# Side-chain replacements in a minibinder against a DinB-like protein

The surface covered by this 72-residue minibinder belonged to a DinB-like domain-containing protein from Actinomycetes. It comprised a stretch of helices rich in aromatic and leucine side chains, flanked by loops.

Target sequence: MADMIVPDPVTRDILAAFENVRYQLFGRLEGLTDAEYHWEPVGDCIGIRPGDDGLFRVATLFPESSPEAPDPVTTIAWRIWHIGNLCLRGYVIYLFDDVPDYGDRDVWPGTAKEGIQALAEDWEHFISRIAALGDKRLLAPIGMGPGGWADETYLKLALHALKEVTHHGGEIGLLRDLYLREGV

Starting binder: SRIYRVMQLAQHPPKKPDKPNPEGEKIYEAAVKAYKSGDYKKAEELAEELAEHAKTNKELYKKLMMLIMMLL

Computed backbone of the complex, before any changes:
């Protein structure tokens, strides 16, 4: 009966997967307080901390580490920064032509509300660029970026980004669950 | 995990003008090859080795940040 051809089915399915993750993650972040955002569940936690100028940056000091040491624990703020600034914004900066002026990339918001808004903006910047590609461009080599990454497809980038937002989004949700159960 | 150590070592962009670093370029090329083949442990080991070279070379620093972005 319906004989429609669905345009760009690979792009559609990727965008739907991202929207599902976005819905789950931002739902888990609803009402996040600054205390939750900066909560350090253990000593030697990596976070986003104010410098002498009052601007917040990724904490660059943590104890001497070795390959044998356990991985450090991070704050929710750090994981939001990782997804937004390091991953999604980084992909836009290095792997697309049309790059917004992001200003000082070392700075990240010190409040939960502003951090969530920054993540939402980085998410939109990446997703809008993936959406604009269409299947033909998505399945083709990126053609730019550091070193040998230019011969990877935008599909591989989109799948990598989906993994990053899903994986670290799960970590954020768990950290918030622990905060709410540990009664800080 | 090596990648958090790599990130600690890469906490500041280099300030000095770049000097040629062909050893660092070879390490980077090997790290990318390992990553593309799915040998993520090897890629992490090479990223750690690259971090020392990136302390004095802005182009290697950018390459290191790309590796961290893909591995972390």
């Amino acid at each position: 009966m319906a004989d429609m051809i669905v345009p760009d089915p690979v792009t559609r399915d990727i965008l739907a997967a991202f929207e599902n993750v976005r819905y789950q993650l931002f739902g888990r972040l609803e009402g996040l307080t600054d205390a939750e955002y900066h909560w350090e569940p253990v000593g030697d936690c990596i976070g986003i901390r104010p410098g002498d100028d009052g601007l917040f940056r990724v904490a660059t000091l943590f104890p001497e580490s070795s390959p044998e040491a356990p991985d450090p624990v991070t704050t929710i703020a750090w994981r939001i920064w990782h997804i937004g600034n390091l991953c999604l914004r980084g992909y836009v900066i290095y792997l697309f032509d049309d790059v917004p002026d992001y200003g000082d990339r070392d700075v990240w918001p010190g409040t939960a509300k502003e951090g969530i808004q920054a993540l939402a903006e980085d998410w939109e910047h990446f997703i809008s660029r993936i959406a604009a590609l269409g299947d033909k461009r998505l399945l083709a080599p990126i053609g730019m970026g550091p070193g040998g990454w230019a011969d990877e497809t935008y599909l591989k980038l989109a799948l990598h980004a989906l993994k990053e937002v899903t994986h670290h989004g799960g970590e954020i949700g768990l950290l918030r669950d622990l905060y709410l159960r540990e009664g800080v | 995990s090596r990648i958090y150590r790599v990130m600690q070592l890469a906490q500041h962009p280099p300030k000095k003008p770049d000097k040629p670093n062909p050893e660092g370029e070879k390490i980077y090329e090997a790290a990318v090859k390992a990553y593309k083949s799915g040998d993520y442990k090897k890629a992490e080991e090479l990223a750690e080795e690259l971090a020392e070279h990136a302390k004095t070379n802005k182009e290697l620093y950018k390459k290191l940040m790309m590796l961290i972005m893909m591995l972390l």

The binder's first helix lay against the target loop from Thr60 to Pro72 and against Trp78. Its second helix met the target loop around Trp149, and its fourth placed methionines against target Tyr91, Tyr94, Trp149 and His160.

All structures and binding changes came from computation, not laboratory measurement. Each trial made two replacements in the template, the best design up to that point, so neither could be judged alone.

## Trial 1: Arg5His and Leu67Lys

Arg5His with Leu67Lys was predicted to weaken binding greatly. In helix 1, Arg5 had hydrogen-bonded to the backbone of target Ser65, while Leu67 in helix 4 only grazed target Trp149. The variant could not be placed reliably on the target, so contacts offered no explanation.

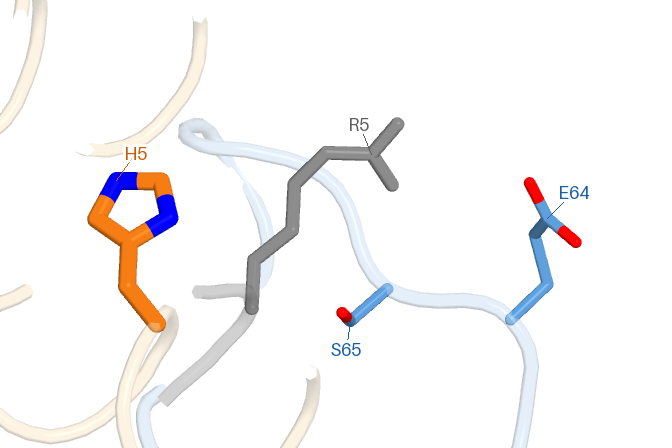
Arg5His overlaid on the template's pose near target Glu64 and Ser65, with the old side chain gray, the new one orange and target residues blue. These views use one predicted model apiece and draw its polar contacts as dashes; the text follows the consensus of the predictions, so the two can differ.

## Trial 2: Gln8Val and Lys63Phe

With Gln8Val and Lys63Phe, computed binding went down. Valine in helix 1 still touched target Phe62 but, lacking an amide, lost glutamine's hydrogen bond to that residue's backbone. The new phenylalanine in helix 4 rested on target Pro146, apparently without compensating.

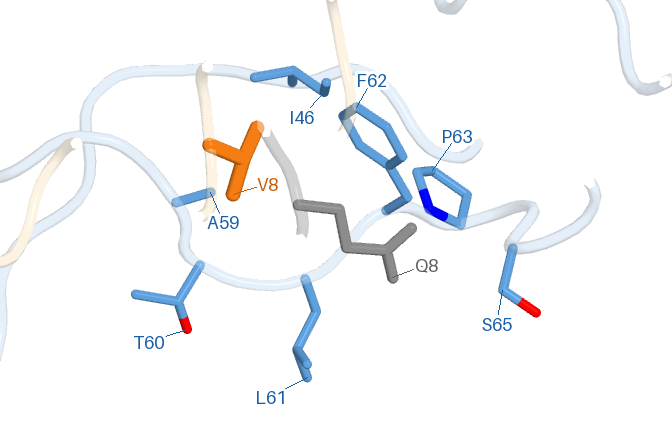
Gln8Val beside target Thr60, Leu61 and Phe62.

## Trial 3: Arg5Tyr and Leu72Ser

Arg5Tyr and Leu72Ser were predicted to strengthen binding greatly, and this variant became the template. Tyr5 traded arginine's hydrogen bond for packing along target Ser65, Ser66 and Pro67. At the binder's C-terminus, leucine had leaned on target His82, whereas serine formed a backbone hydrogen bond to target His168. A small polar residue may have fitted better among these histidines.

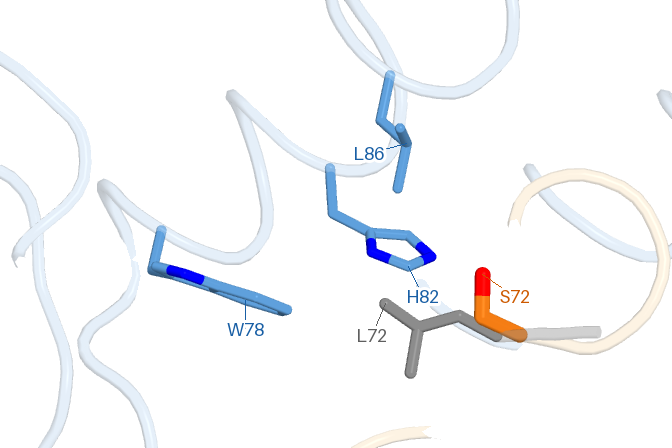
Leu72Ser near target Trp78, His82 and Leu86.

## Trial 4: Tyr28Leu and Lys36Asn

The Tyr28Leu and Lys36Asn pair, both in helix 2, was expected to reduce affinity. Tyr28 had hydrogen-bonded to target Trp149 and the Gly147 backbone, which leucine's side chain could not do. Lys36 had formed salt bridges with target Asp151 and Glu152 and bonded to the Gly148 backbone. Shorter, neutral asparagine managed only a hydrogen bond to Glu152.

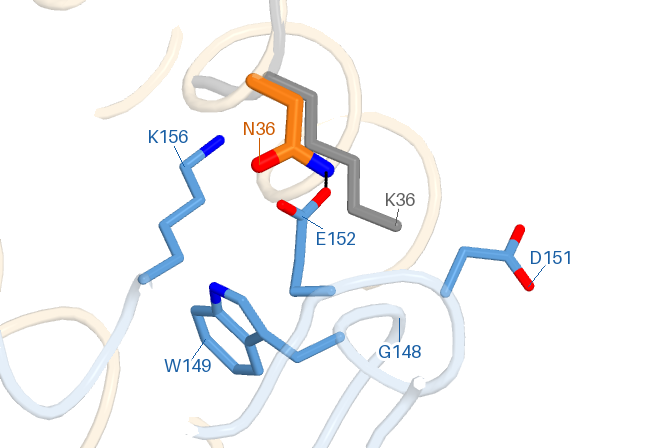
Lys36Asn facing target Gly148, Asp151 and Glu152.

## Trial 5: Gln11His and Val32Trp

After Gln11His and Val32Trp, predicted binding was sharply reduced. His11, in the loop after helix 1, touched target Thr60 as glutamine had. Trp32 in helix 2 kept valine's contacts with target Gly148 and Trp149 and reached Glu152, but binder Tyr28 lost its hydrogen bonds. The bulky ring probably disturbed a close fit.

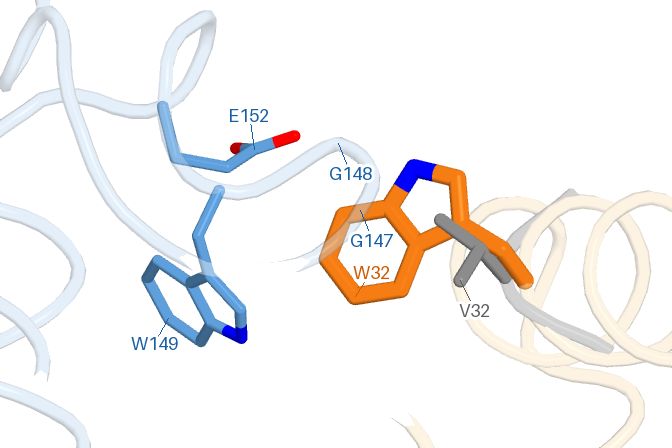
Val32Trp against target Gly148, Trp149 and Glu152.

## Trial 6: Tyr4His and Met69Tyr

Tyr4His with Met69Tyr was inferior by the score. In helix 1, Tyr4 had covered target Asp71, Pro72 and Trp78 and hydrogen-bonded to Arg79; histidine engaged only Asp71. In helix 4, Tyr69 bonded to the backbone of target Leu86 and reached Trp149, but gave up methionine's packing on Tyr94 and backbone bond to His160.

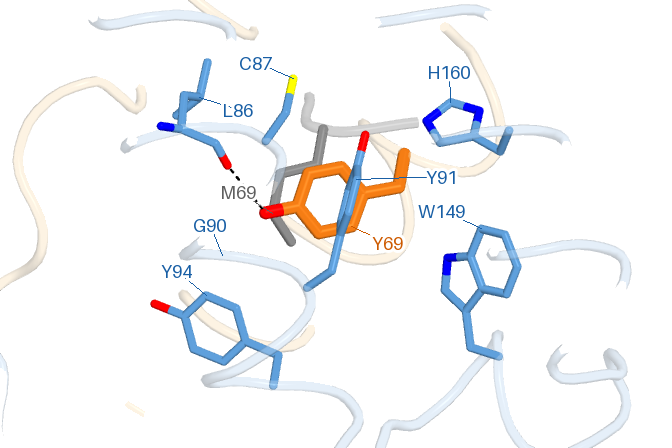
Met69Tyr among target Leu86, Gly90, Tyr91 and Tyr94.

## Trial 7: Val32Trp and Met69Leu

Combining Val32Trp with Met69Leu sent computed binding far down. Trp32 again reached target Glu152, and binder Tyr28 again lost its hydrogen bonds. Leu69 retained target Leu86 and Tyr91 but not Gly90 or Tyr94, suggesting that a branched side chain filled this site less well than long, flexible methionine.

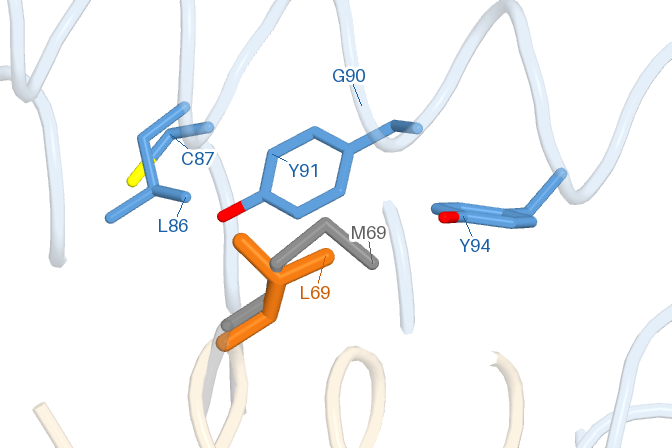
Met69Leu near target Leu86, Tyr91 and Tyr94.

## Trial 8: Val32Leu and Ile68Met

Val32Leu and Ile68Met were expected to reduce affinity considerably. Leu32 touched the same target residues as valine, yet binder Tyr28 and Lys36 lost their bonds to the backbones of target Gly147 and Gly148. Even modest added bulk seemed disruptive. In helix 4, isoleucine had only brushed target Leu86, and Met68 made no lasting contact.

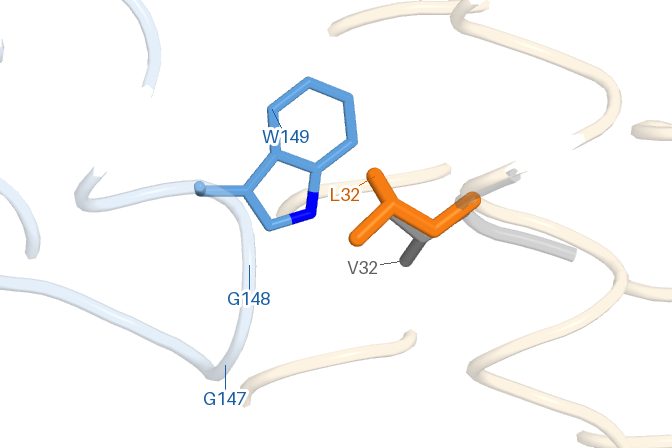
Val32Leu beside target Gly147, Gly148 and Trp149.

## Trial 9: Tyr5His and Lys62Phe

The variant carrying Tyr5His and Lys62Phe was far inferior by the score. His5 kept tyrosine's packing and added hydrogen bonds to target Ser65. In helix 4, phenylalanine kept lysine's contact with target Tyr94 and added Pro146. These gains did not explain the result, although binder Tyr28 lost its bond to target Gly147.

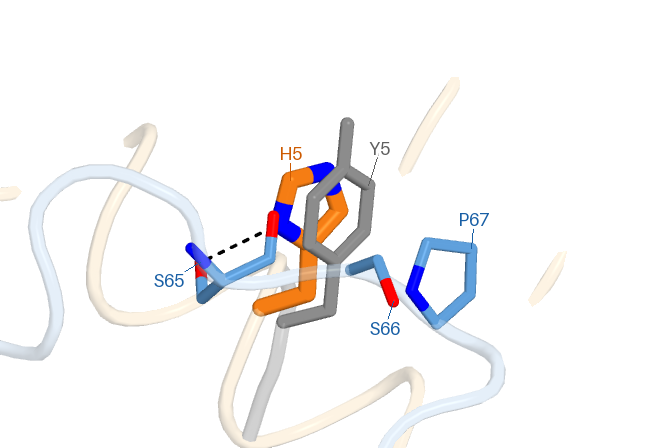
Tyr5His along target Ser65, Ser66 and Pro67.

## Trial 10: Tyr5Arg and Lys62Asp

With Tyr5Arg and Lys62Asp, predicted binding was improved, and both were carried into the new template. The restored Arg5 scarcely met target Ser65, so tyrosine's packing appeared dispensable. Asp62 added a hydrogen bond to target Tyr94, plausibly because a carboxylate is a good acceptor for a tyrosine hydroxyl.

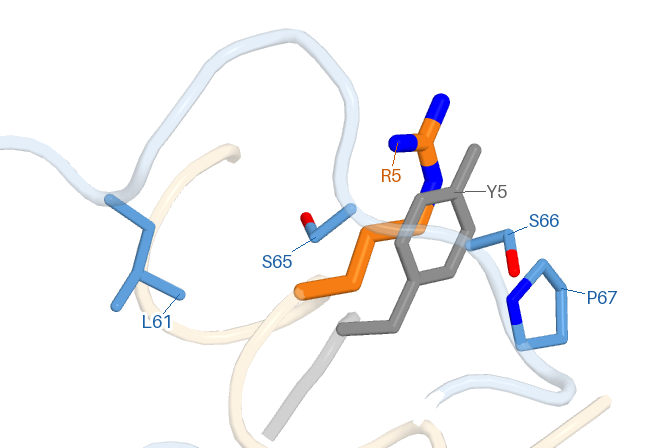
Tyr5Arg near target Leu61, Ser65 and Pro67.

## Trial 11: Tyr4Lys and Met7His

Tyr4Lys and Met7His, both in helix 1, were predicted to weaken binding. Lys4 bonded to the backbone of target Pro72 but lost Ile46, Asp71 and Trp78, and brought a positive charge close to Arg79, tyrosine's former partner. His7 touched target Leu86 instead of Trp78, so both positions had left that tryptophan.

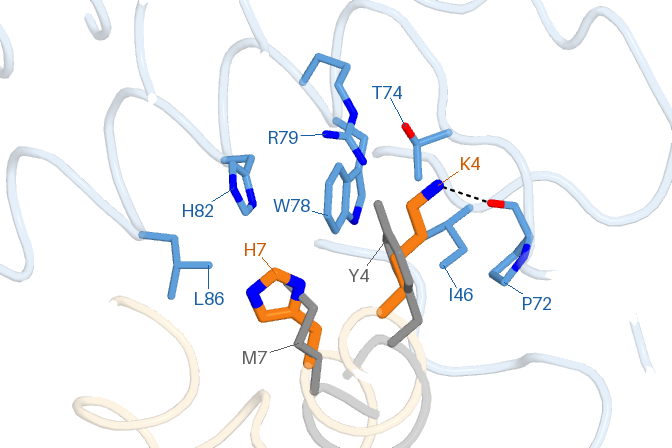
Tyr4Lys and Met7His around target Pro72, Trp78, Arg79 and Leu86.

## Trial 12: Met7Ser and Asp62Ile

Computed binding dropped steeply with Met7Ser and Asp62Ile. Small Ser7 lost methionine's contact with target Trp78 and merely skimmed Leu86. Ile62 still lay against target Tyr94, but its hydrocarbon side chain could not supply aspartate's hydrogen bond.

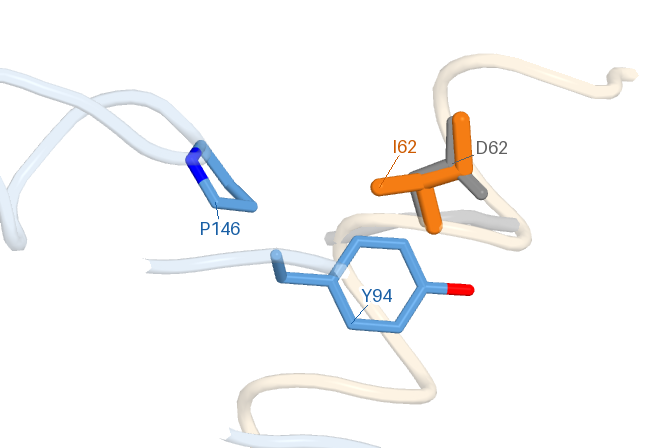
Asp62Ile beside target Tyr94 and Pro146.

## Trial 13: Ser1His and Met70Leu

Ser1His plus Met70Leu was expected to reduce affinity substantially. At the N-terminus, histidine kept serine's backbone bond to target Asp71 and added packing there. In helix 4, Met70 had spanned target Trp149 and His160, while leucine reached only Trp149. Binder Tyr28 and Val32 also lost contacts with that tryptophan.

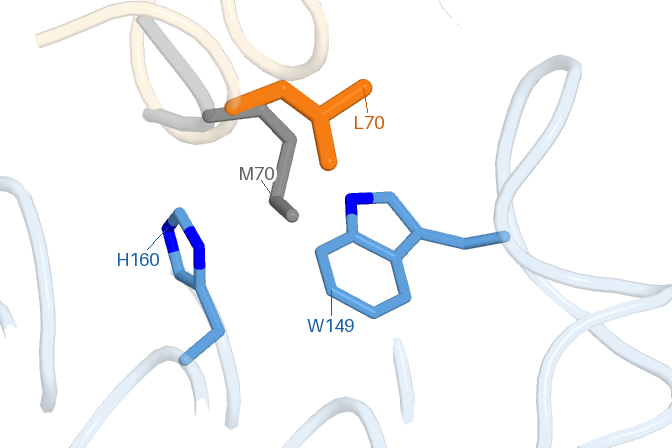
Met70Leu with target Trp149 and His160.

## Trial 14: Tyr35Ser and Lys63Asp

For Tyr35Ser and Lys63Asp, predicted binding was much reduced. The Tyr35 ring in helix 2 had rested on target Trp149, and serine made no persistent contact. Asp63, like lysine, stayed at the fringe of target Pro146 and Gly147, leaving lost packing around Trp149 as the more visible explanation.

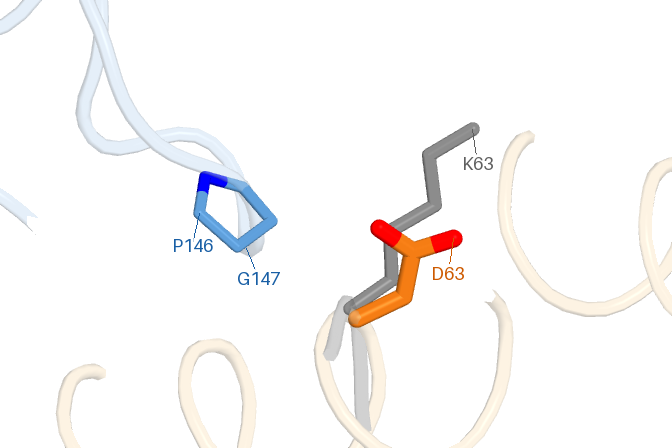
Lys63Asp near target Pro146 and Gly147.

## Trial 15: Tyr35Lys and Met69Phe

Together, Tyr35Lys and Met69Phe lowered computed binding. Lys35 did not replace tyrosine's contact with target Trp149. Phe69 kept methionine's contacts and itself reached Trp149, but binder Tyr28 lost its hydrogen bonds, so the extra packing may have come at the expense of helix 2.

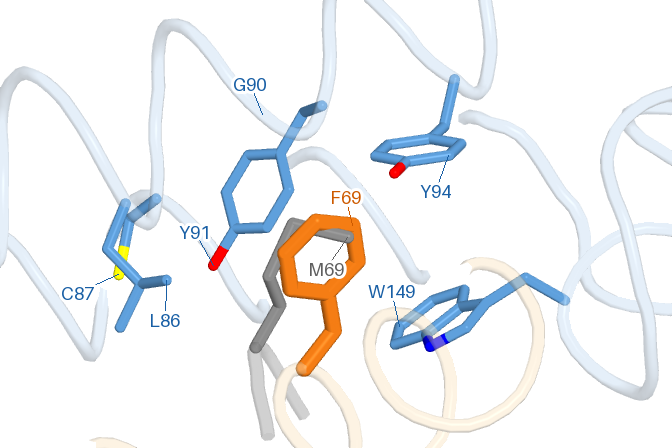
Met69Phe among target Gly90, Tyr91, Tyr94 and Trp149.

## Trial 16: Ser1Pro and Lys36Gln

Ser1Pro with Lys36Gln was predicted to weaken binding. Proline touched target Pro67 and Ala69 but lost the backbone bond to Asp71. Gln36 hydrogen-bonded to target Glu152 and the Gly148 backbone but, being uncharged, could not preserve lysine's salt bridges.

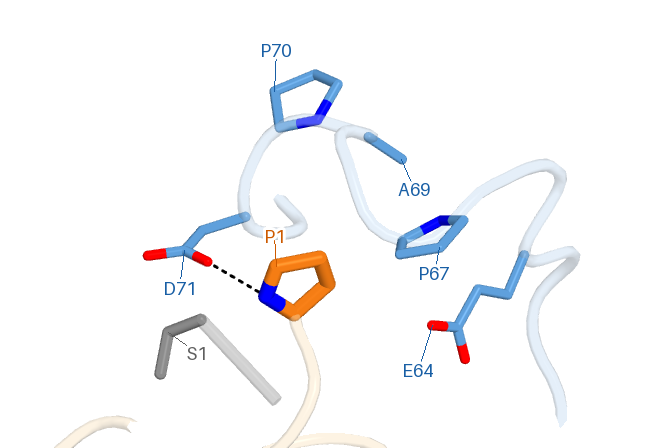
Ser1Pro near target Pro67, Ala69 and Asp71.

## The best design

The template from trial 10 was the best overall. It differed from the start only by Lys62Asp and Leu72Ser, and its predicted binding was greatly improved, with a confidently modelled interface. Ser72 hydrogen-bonded to target His82 as well as His168.

Final binder: SRIYRVMQLAQHPPKKPDKPNPEGEKIYEAAVKAYKSGDYKKAEELAEELAEHAKTNKELYDKLMMLIMMLS

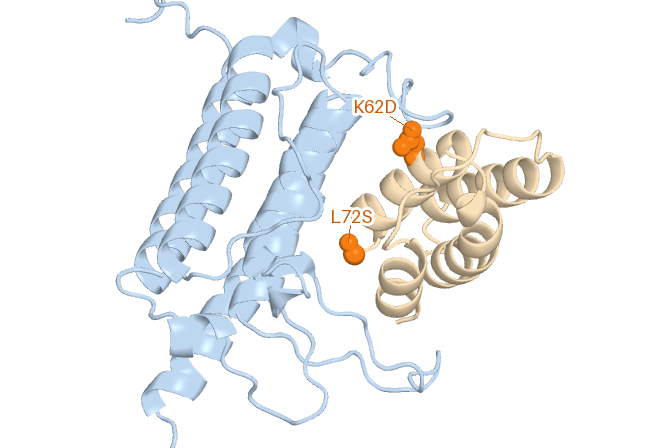
The final complex, with the target pale blue, the binder pale orange and the side chains that differ from the start as orange spheres.

## What this target wants from a binder

Because replacements came in pairs, these preferences remained inferences. In helix 1, the predictions favored Tyr4 and Met7 against target Trp78, with the tyrosine also bonding to Arg79. Around the target's Trp149 loop, they favored hydrogen-bonding Tyr28, compact Val32, aromatic Tyr35 and a positive Lys36 facing target Asp151 and Glu152.

In helix 4, they favored flexible methionines at positions 69 and 70 and an acceptor, Asp62, for target Tyr94. Small, polar Ser72 was favored beside the target's histidines.

The predictions argued against extra bulk at binder position 32, a neutral residue at 36, hydrophobic side chains at 62, branched or aromatic ones at 69, and positive charge near target Arg79. New contacts were generally a poor trade when they cost the hydrogen bonds of binder Tyr28.